# Minibinder variants against the Corallococcus iron-sulfur cluster assembly accessory protein

Target sequence: MRKFHAAAVGADEMQDINTYAVVLAERHDGAGMRLEIQKSLSFDDQDRVGGMDTYCLCTESGACHYGGVTRWMVGESSIEVLLDARASSALGVDGGFQVEVSGQYLPILREALQRLLGT

Starting binder sequence: MKSIKEVKTKEEAKELLEELAEEVETEEEMREIQSQFIEFFAELGDIMGEAEVTALFRAWKRRR

Backbone model:
Amino acid sequence: MRKFHAAAVGADEMQDINTYAVVLAERHDGAGMRLEIQKSLSFDDQDRVGGMDTYCLCTESGACHYGGVTRWMVGESSIEVLLDARASSALGVDGGFQVEVSGQYLPILREALQRLLGT
Amino acid sequence: MKSIKEVKTKEEAKELLEELAEEVETEEEMREIQSQFIEFFAELGDIMGEAEVTALFRAWKRRR
Repeated sequence: MRKFHAAAVGADEMQDINTYAVVLAERHDGAGMRLEIQKSLSFDDQDRVGGMDTYCLCTESGACHYGGVTRWMVGESSIEVLLDARASSALGVDGGFQVEVSGQYLPILREALQRLLGT
Repeated sequence: MKSIKEVKTKEEAKELLEELAEEVETEEEMREIQSQFIEFFAELGDIMGEAEVTALFRAWKRRR
């Protein structure tokens, strides 16, 4: 499990680039660990052919992987995202993410994760 | 070749990134450019700007 405390959390709908994204970052200056989850607002045939018609997980190293979340939770002071083996390997983490957050971010994160990862 | 250091604004950075993405042919080169632009937005304290760079990289891969 990759574990960190996110001092900065943001979520935004970036319509000019057809993307909804949430970011959890260890530091406000972007240094350190981060987890981004992004999903296109709409998908076309290219996305479907390339397996890009789903969410994408990205880390501070620039590694990205489409899909692979097996379970996610929003706790009282954290979120947890568990990954399958392929996603874990691609992102360079052991099993998933456990990110501590300030309670003020939980409503934003619950909404964002439901939108990005919900089924 | 232009440098991200010549850029002052978020809008100029996006324009430069889009221009460079048109010229870059390999994923390795594109990842290096992505890293430079993520650093630019990090210095601004703009975590959503970093996400925008990632989204443009995803768009670049899609067109390949």

All structures were computed models of the binder with its target, and the outcomes were predictions drawn from them, not measurements.

1. R62K scored above the starting design and became the parent sequence. In binder helix 3, arginine had formed a salt bridge with target D47 and rested against target M52. Lysine kept these contacts, adding a salt bridge to target D44 and a backbone hydrogen bond with target Q46. It probably fitted this acidic patch better.

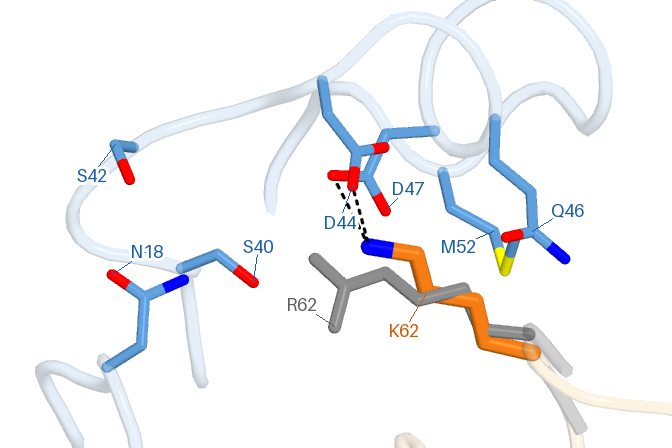
R62K, with the old side chain in gray, the new one in orange and target residues, including D44, Q46, D47 and M52, in blue. Dashes in these pictures mark polar contacts in a single prediction; the discussion ignores those that don't recur across predictions.

2. A42T scored level with the parent sequence and was not kept. The alanine in binder helix 2 had only grazed the target loop from H28 to G30, whereas the larger threonine packed against target D29 and A31. The closer contact brought no predicted benefit.

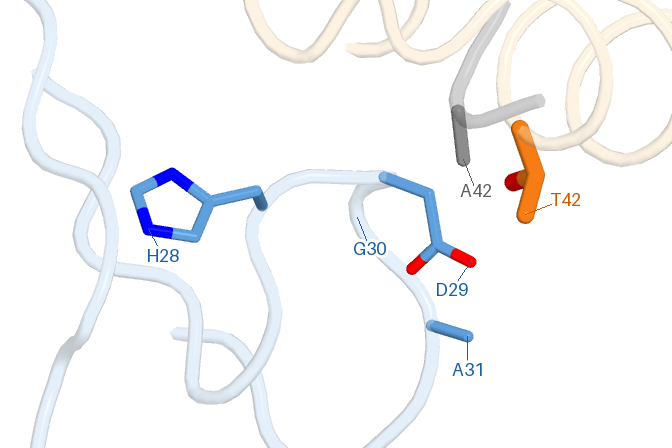
A42T beside target H28, D29, G30 and A31.

3. E52N was computed to be neutral, so glutamate stayed. This helix 3 residue had touched target M14 and I17, and the shorter asparagine reached only M14. Neither the negative charge nor the I17 contact appeared essential.

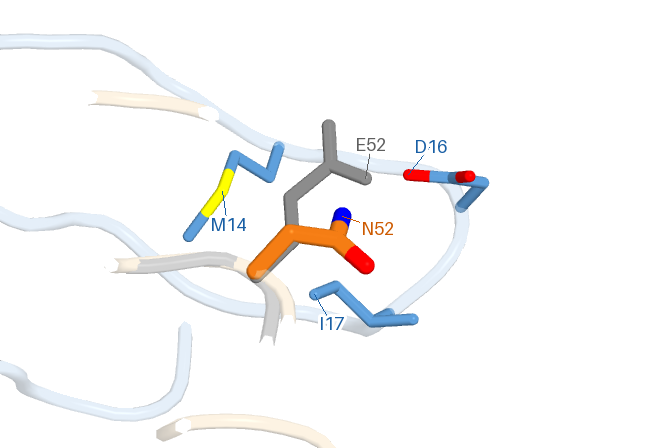
E52N near target M14, D16 and I17.

4. E50Q was computed to be favorable and was carried forward. The helix 3 glutamate had formed a salt bridge with target R34 but also lay near the negative charge of target E36. Glutamine made only slight contact with either. Relief from repulsion may have outweighed the lost salt bridge.

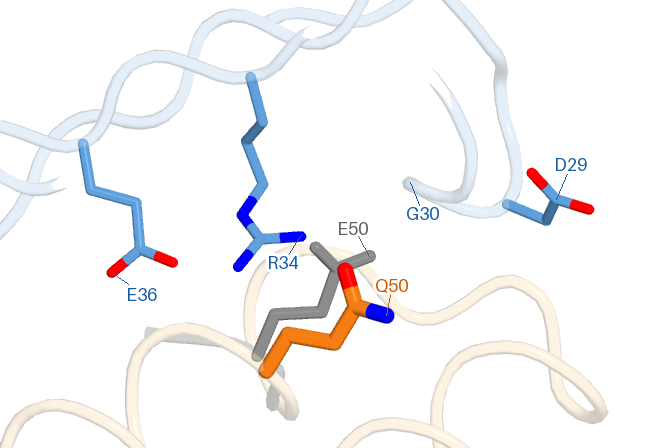
E50Q with target D29, G30, R34 and E36.

5. The R58M candidate scored below the parent sequence and was dropped. From helix 3, arginine had hydrogen-bonded to target Q38 and Y66 and lain against target C56. Methionine packed against target C64 and Y66, but its nonpolar side chain could not replace those hydrogen bonds, which was the likely cost.

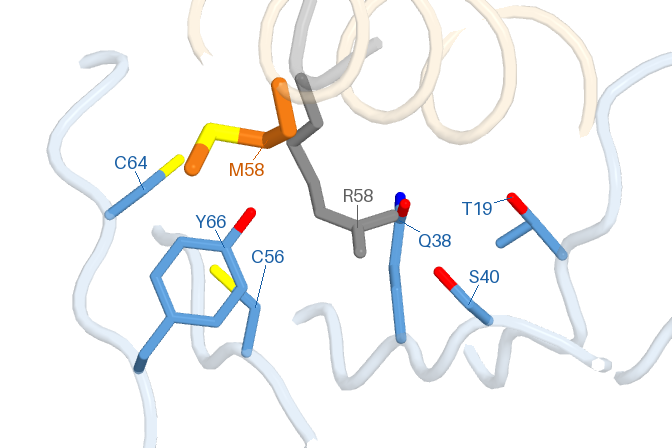
R58M among target Q38, S40, C56, C64 and Y66.

6. L56E scored far above the parent sequence and was adopted. Leucine in helix 3 had leaned on target I17, which glutamate hardly reached, and no new contact accounted for the gain. The position may simply have suited a charged, helix-compatible residue better than a hydrophobic one.

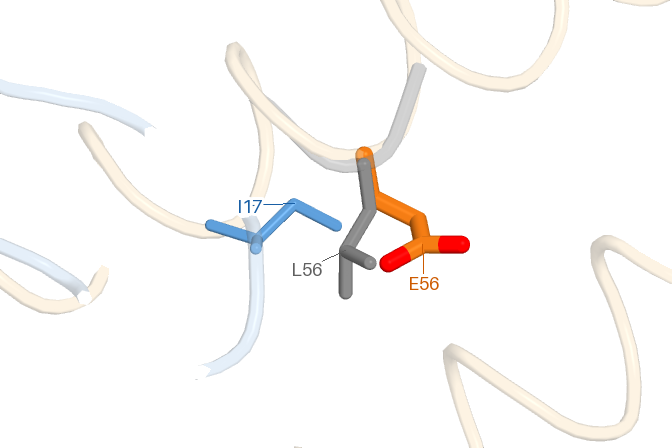
L56E next to target I17.

7. E56F was computed to be unfavorable, and glutamate was retained. Phenylalanine restored the packing against target I17 that leucine had provided. The result suggested that hydrophobic contact from this position was worth less than having glutamate there.

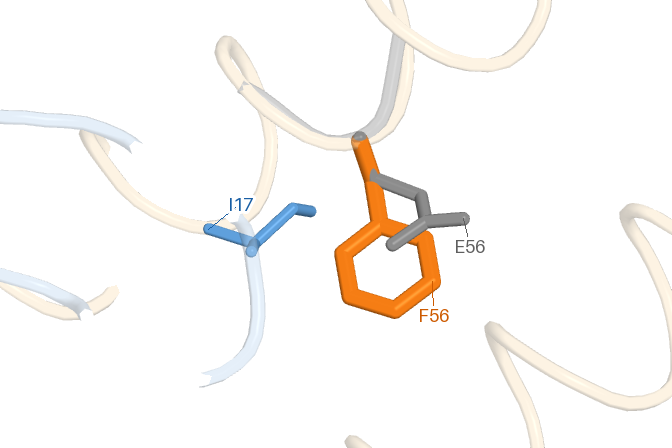
E56F and target I17.

8. With E56G, the candidate scored far below the parent sequence and was discarded. Glutamate's light touch on target I17 gave way to no stable contact, and binder A55 also lost its packing there. Glycine's flexibility may have destabilized helix 3, so removing hydrophobic bulk was apparently not enough.

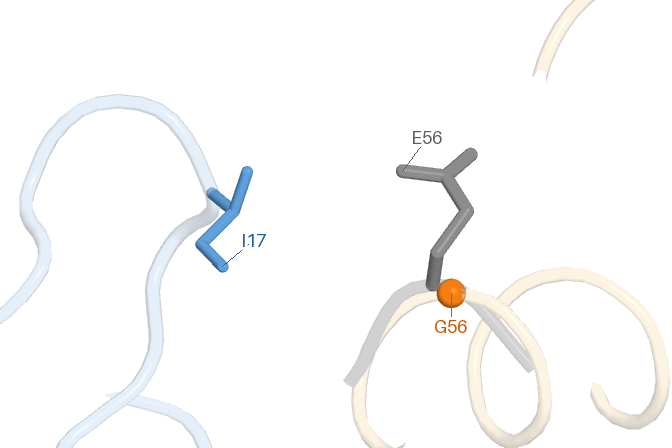
E56G alongside target I17.

9. K62I was computed to be strongly unfavorable, and lysine stayed. Isoleucine still lay against target Q46, D47 and M52, but the salt bridges to target D44 and D47 disappeared. Because the local packing survived, the positive charge seemed to be the main contribution of this position.

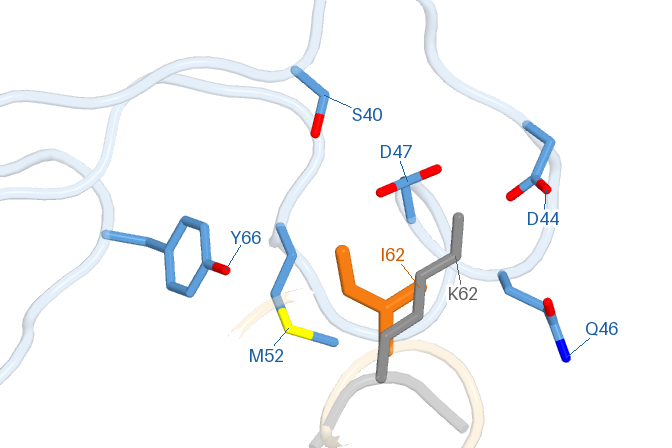
K62I facing target D44, Q46, D47 and M52.

10. Q50F scored about the same as the parent sequence and was not taken up. In that parent, glutamine hydrogen-bonded to the backbone of target D29 and touched target G30. Phenylalanine gave up the hydrogen bond and packed against target G30 and R34, apparently an even exchange between uncharged side chains.

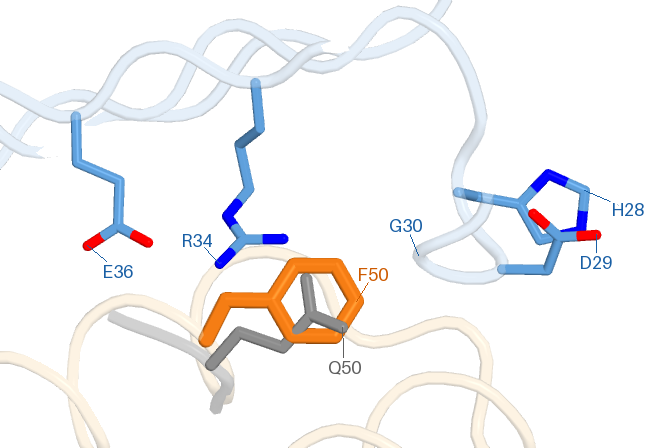
Q50F near target H28, D29, G30 and R34.

11. R58V scored far below the parent sequence and was rejected. Arginine had made hydrogen bonds with target Q38, S40 and Y66, whereas valine only brushed the target strands around C56 and Y66. It probably lacked both the reach and the polar tip for this site, and its branching is also poorly suited to a helix.

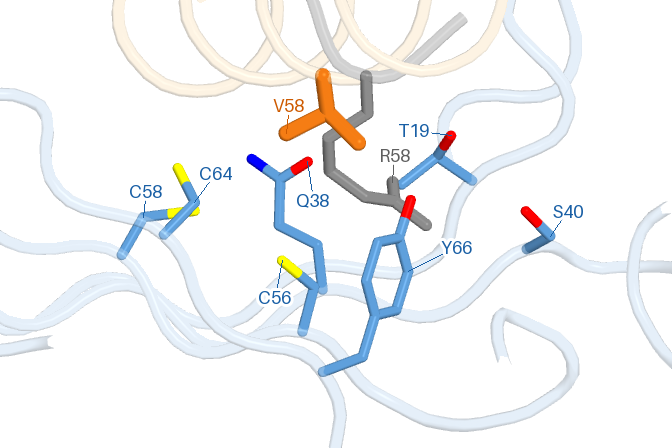
R58V with target Q38, S40, C56, C58, C64 and Y66.

12. The A55L mutation was computed to be highly unfavorable and was left out. Alanine in helix 3 had sat against target I17 and T19. Leucine kept those contacts and reached target Q38, while binder T54 lost its packing on Q38 and binder R31 lost its hydrogen bond to the target G62 backbone. The extra bulk may have disturbed a close fit.

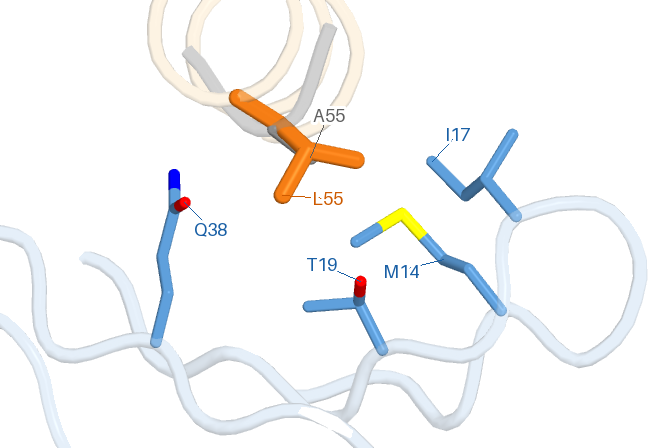
A55L among target M14, I17, T19 and Q38.

13. E52M made no appreciable difference to the prediction, and the parent sequence stood. Methionine lay against target M14 just as glutamate had. Together with the asparagine result, this suggested that binder position 52 tolerated quite different chemistries.

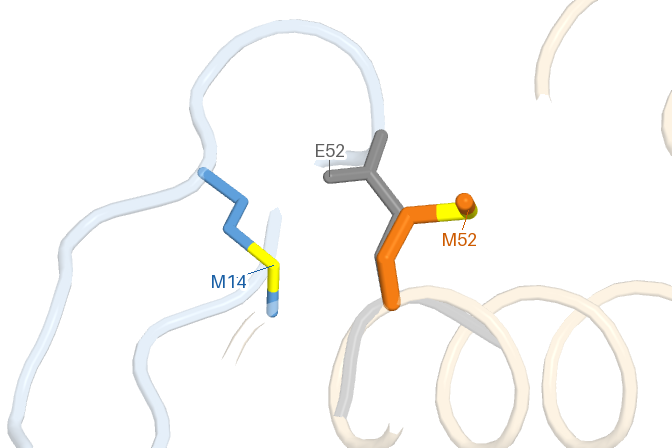
E52M beside target M14.

14. Q50P scored below the parent sequence and was set aside. Proline touched target R34 but gave up glutamine's hydrogen bond to the target D29 backbone and its contact with target G30. Since phenylalanine had lost the same bond without penalty, distortion of helix 3 was the likelier cause. Consistent with this, binder I47 and T54 lost their packing against target V9 and E36, respectively.

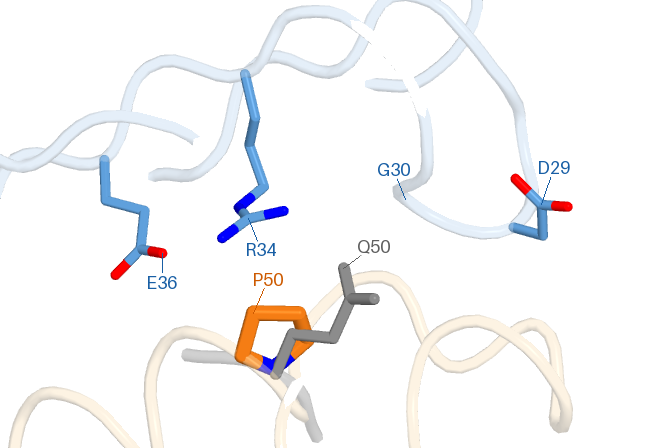
Q50P with target D29, G30, R34 and E36.

15. E56M was computed to be unfavorable and was not retained. Methionine, like glutamate, scarcely met target I17, so its contacts did not explain the difference. Methionine forms helices readily, which suggested that glutamate's charge or polarity mattered as well as its compatibility with a helix.

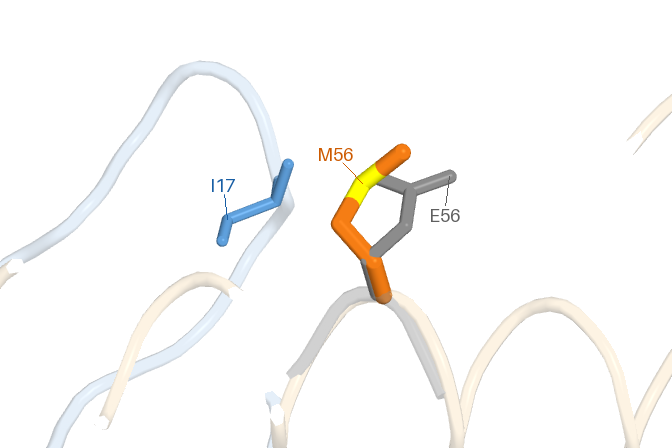
E56M close to target I17.

16. G45D scored above the parent sequence and was incorporated. Glycine, in the binder loop before helix 3, had only skimmed target H28 and D29. Aspartate packed against both, and binder A42 also settled against D29. The closer fit to this target loop may have outweighed the repulsion between the neighboring aspartates.

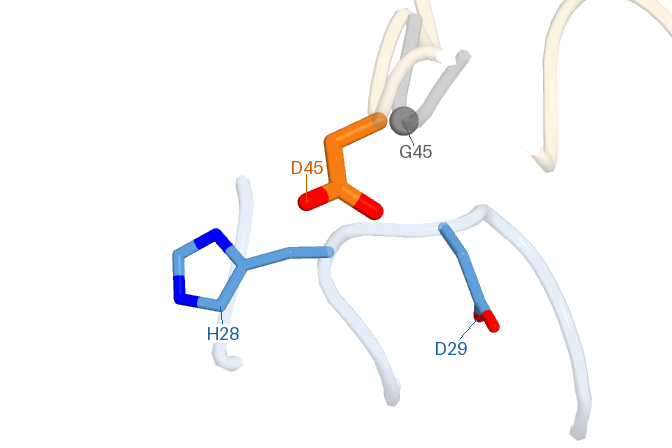
G45D opposite target H28 and D29.

17. The R63Y candidate scored on a par with the parent sequence, so arginine remained. Near the end of helix 3, arginine had made only glancing contact with target Q46. Tyrosine packed against it and hydrogen-bonded to target D44, yet these additions gave no computed advantage.

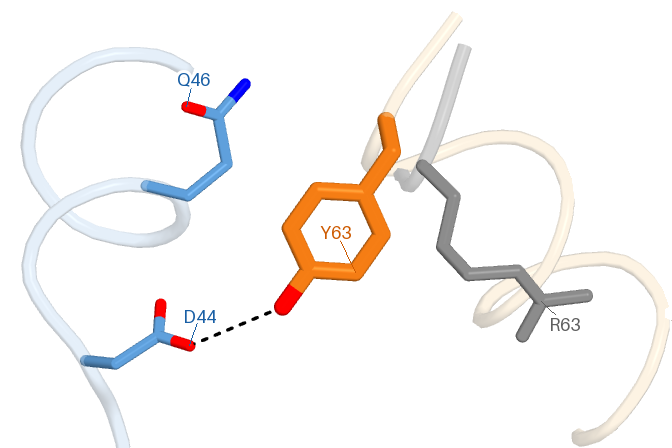
R63Y near target D44 and Q46.

18. R58I was computed to be unfavorable and was not carried forward. Isoleucine preserved contact with target C56 but lost the hydrogen bonds to target Q38 and Y66. As with methionine and valine here, binder K62 also lost its salt bridge to target D44, suggesting that arginine helped to position this end of the helix.

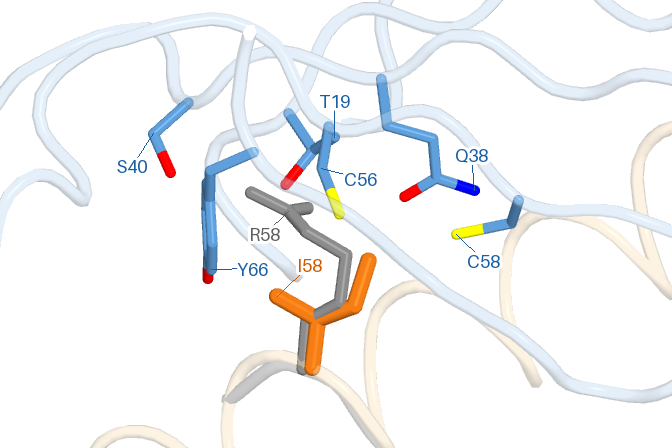
R58I among target Q38, S40, C56 and Y66.

19. I38E scored far below the parent sequence and was discarded. In binder helix 2, both side chains made only marginal contact with target R34, and elsewhere binder A51 lost its packing against target M14. These contacts hardly explained so large a drop. The charge may have disrupted hydrophobic packing within the binder itself.

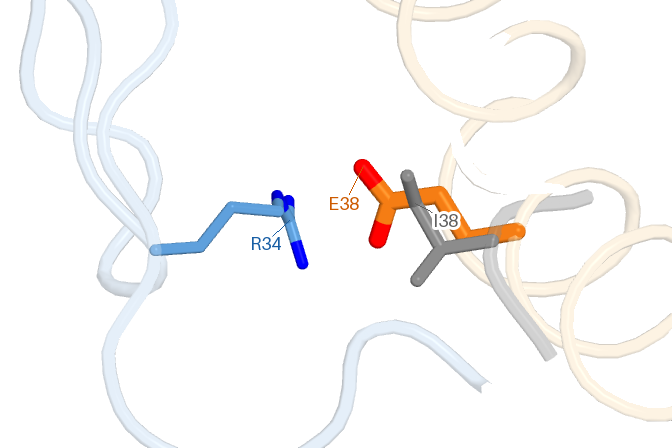
I38E beside target R34.

The best design overall was candidate 16, which carried G45D, E50Q, L56E and R62K. It scored far above the starting design, and its interface was predicted with confidence.

Final binder sequence: MKSIKEVKTKEEAKELLEELAEEVETEEEMREIQSQFIEFFAELDDIMGQAEVTAEFRAWKKRR

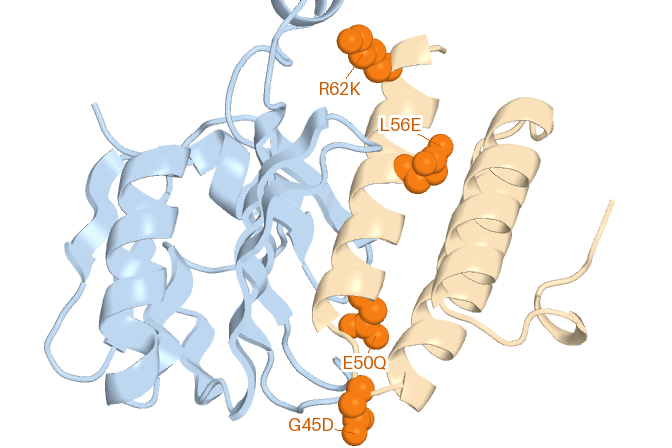
The whole final complex, with the target in pale blue, the binder in pale orange and the side chains of G45D, E50Q, L56E and R62K as orange spheres.

The predictions favored a binder that laid helix 3 across the target's strands. Binder I47 and M48 supplied hydrophobic packing around target A8 to D12, A21 and V23, while binder A51 and T54 hydrogen-bonded to target Q38 and E36, respectively, although none of these positions was varied. Further along the helix, the preferred residues were a small alanine at 55 against target I17 and T19, arginine at 58 for hydrogen bonds to target Q38 and Y66, and lysine at 62 for salt bridges to target D44 and D47.

Around this core, the predictions favored aspartate at binder position 45, uncharged glutamine or phenylalanine at 50 and glutamate at 56, while positions 42, 52 and 63 tolerated the mutations tried. They disfavored nonpolar replacements at 58 and 62, added bulk at 55, hydrophobic residues or glycine at 56, proline at 50 and glutamate in place of binder I38.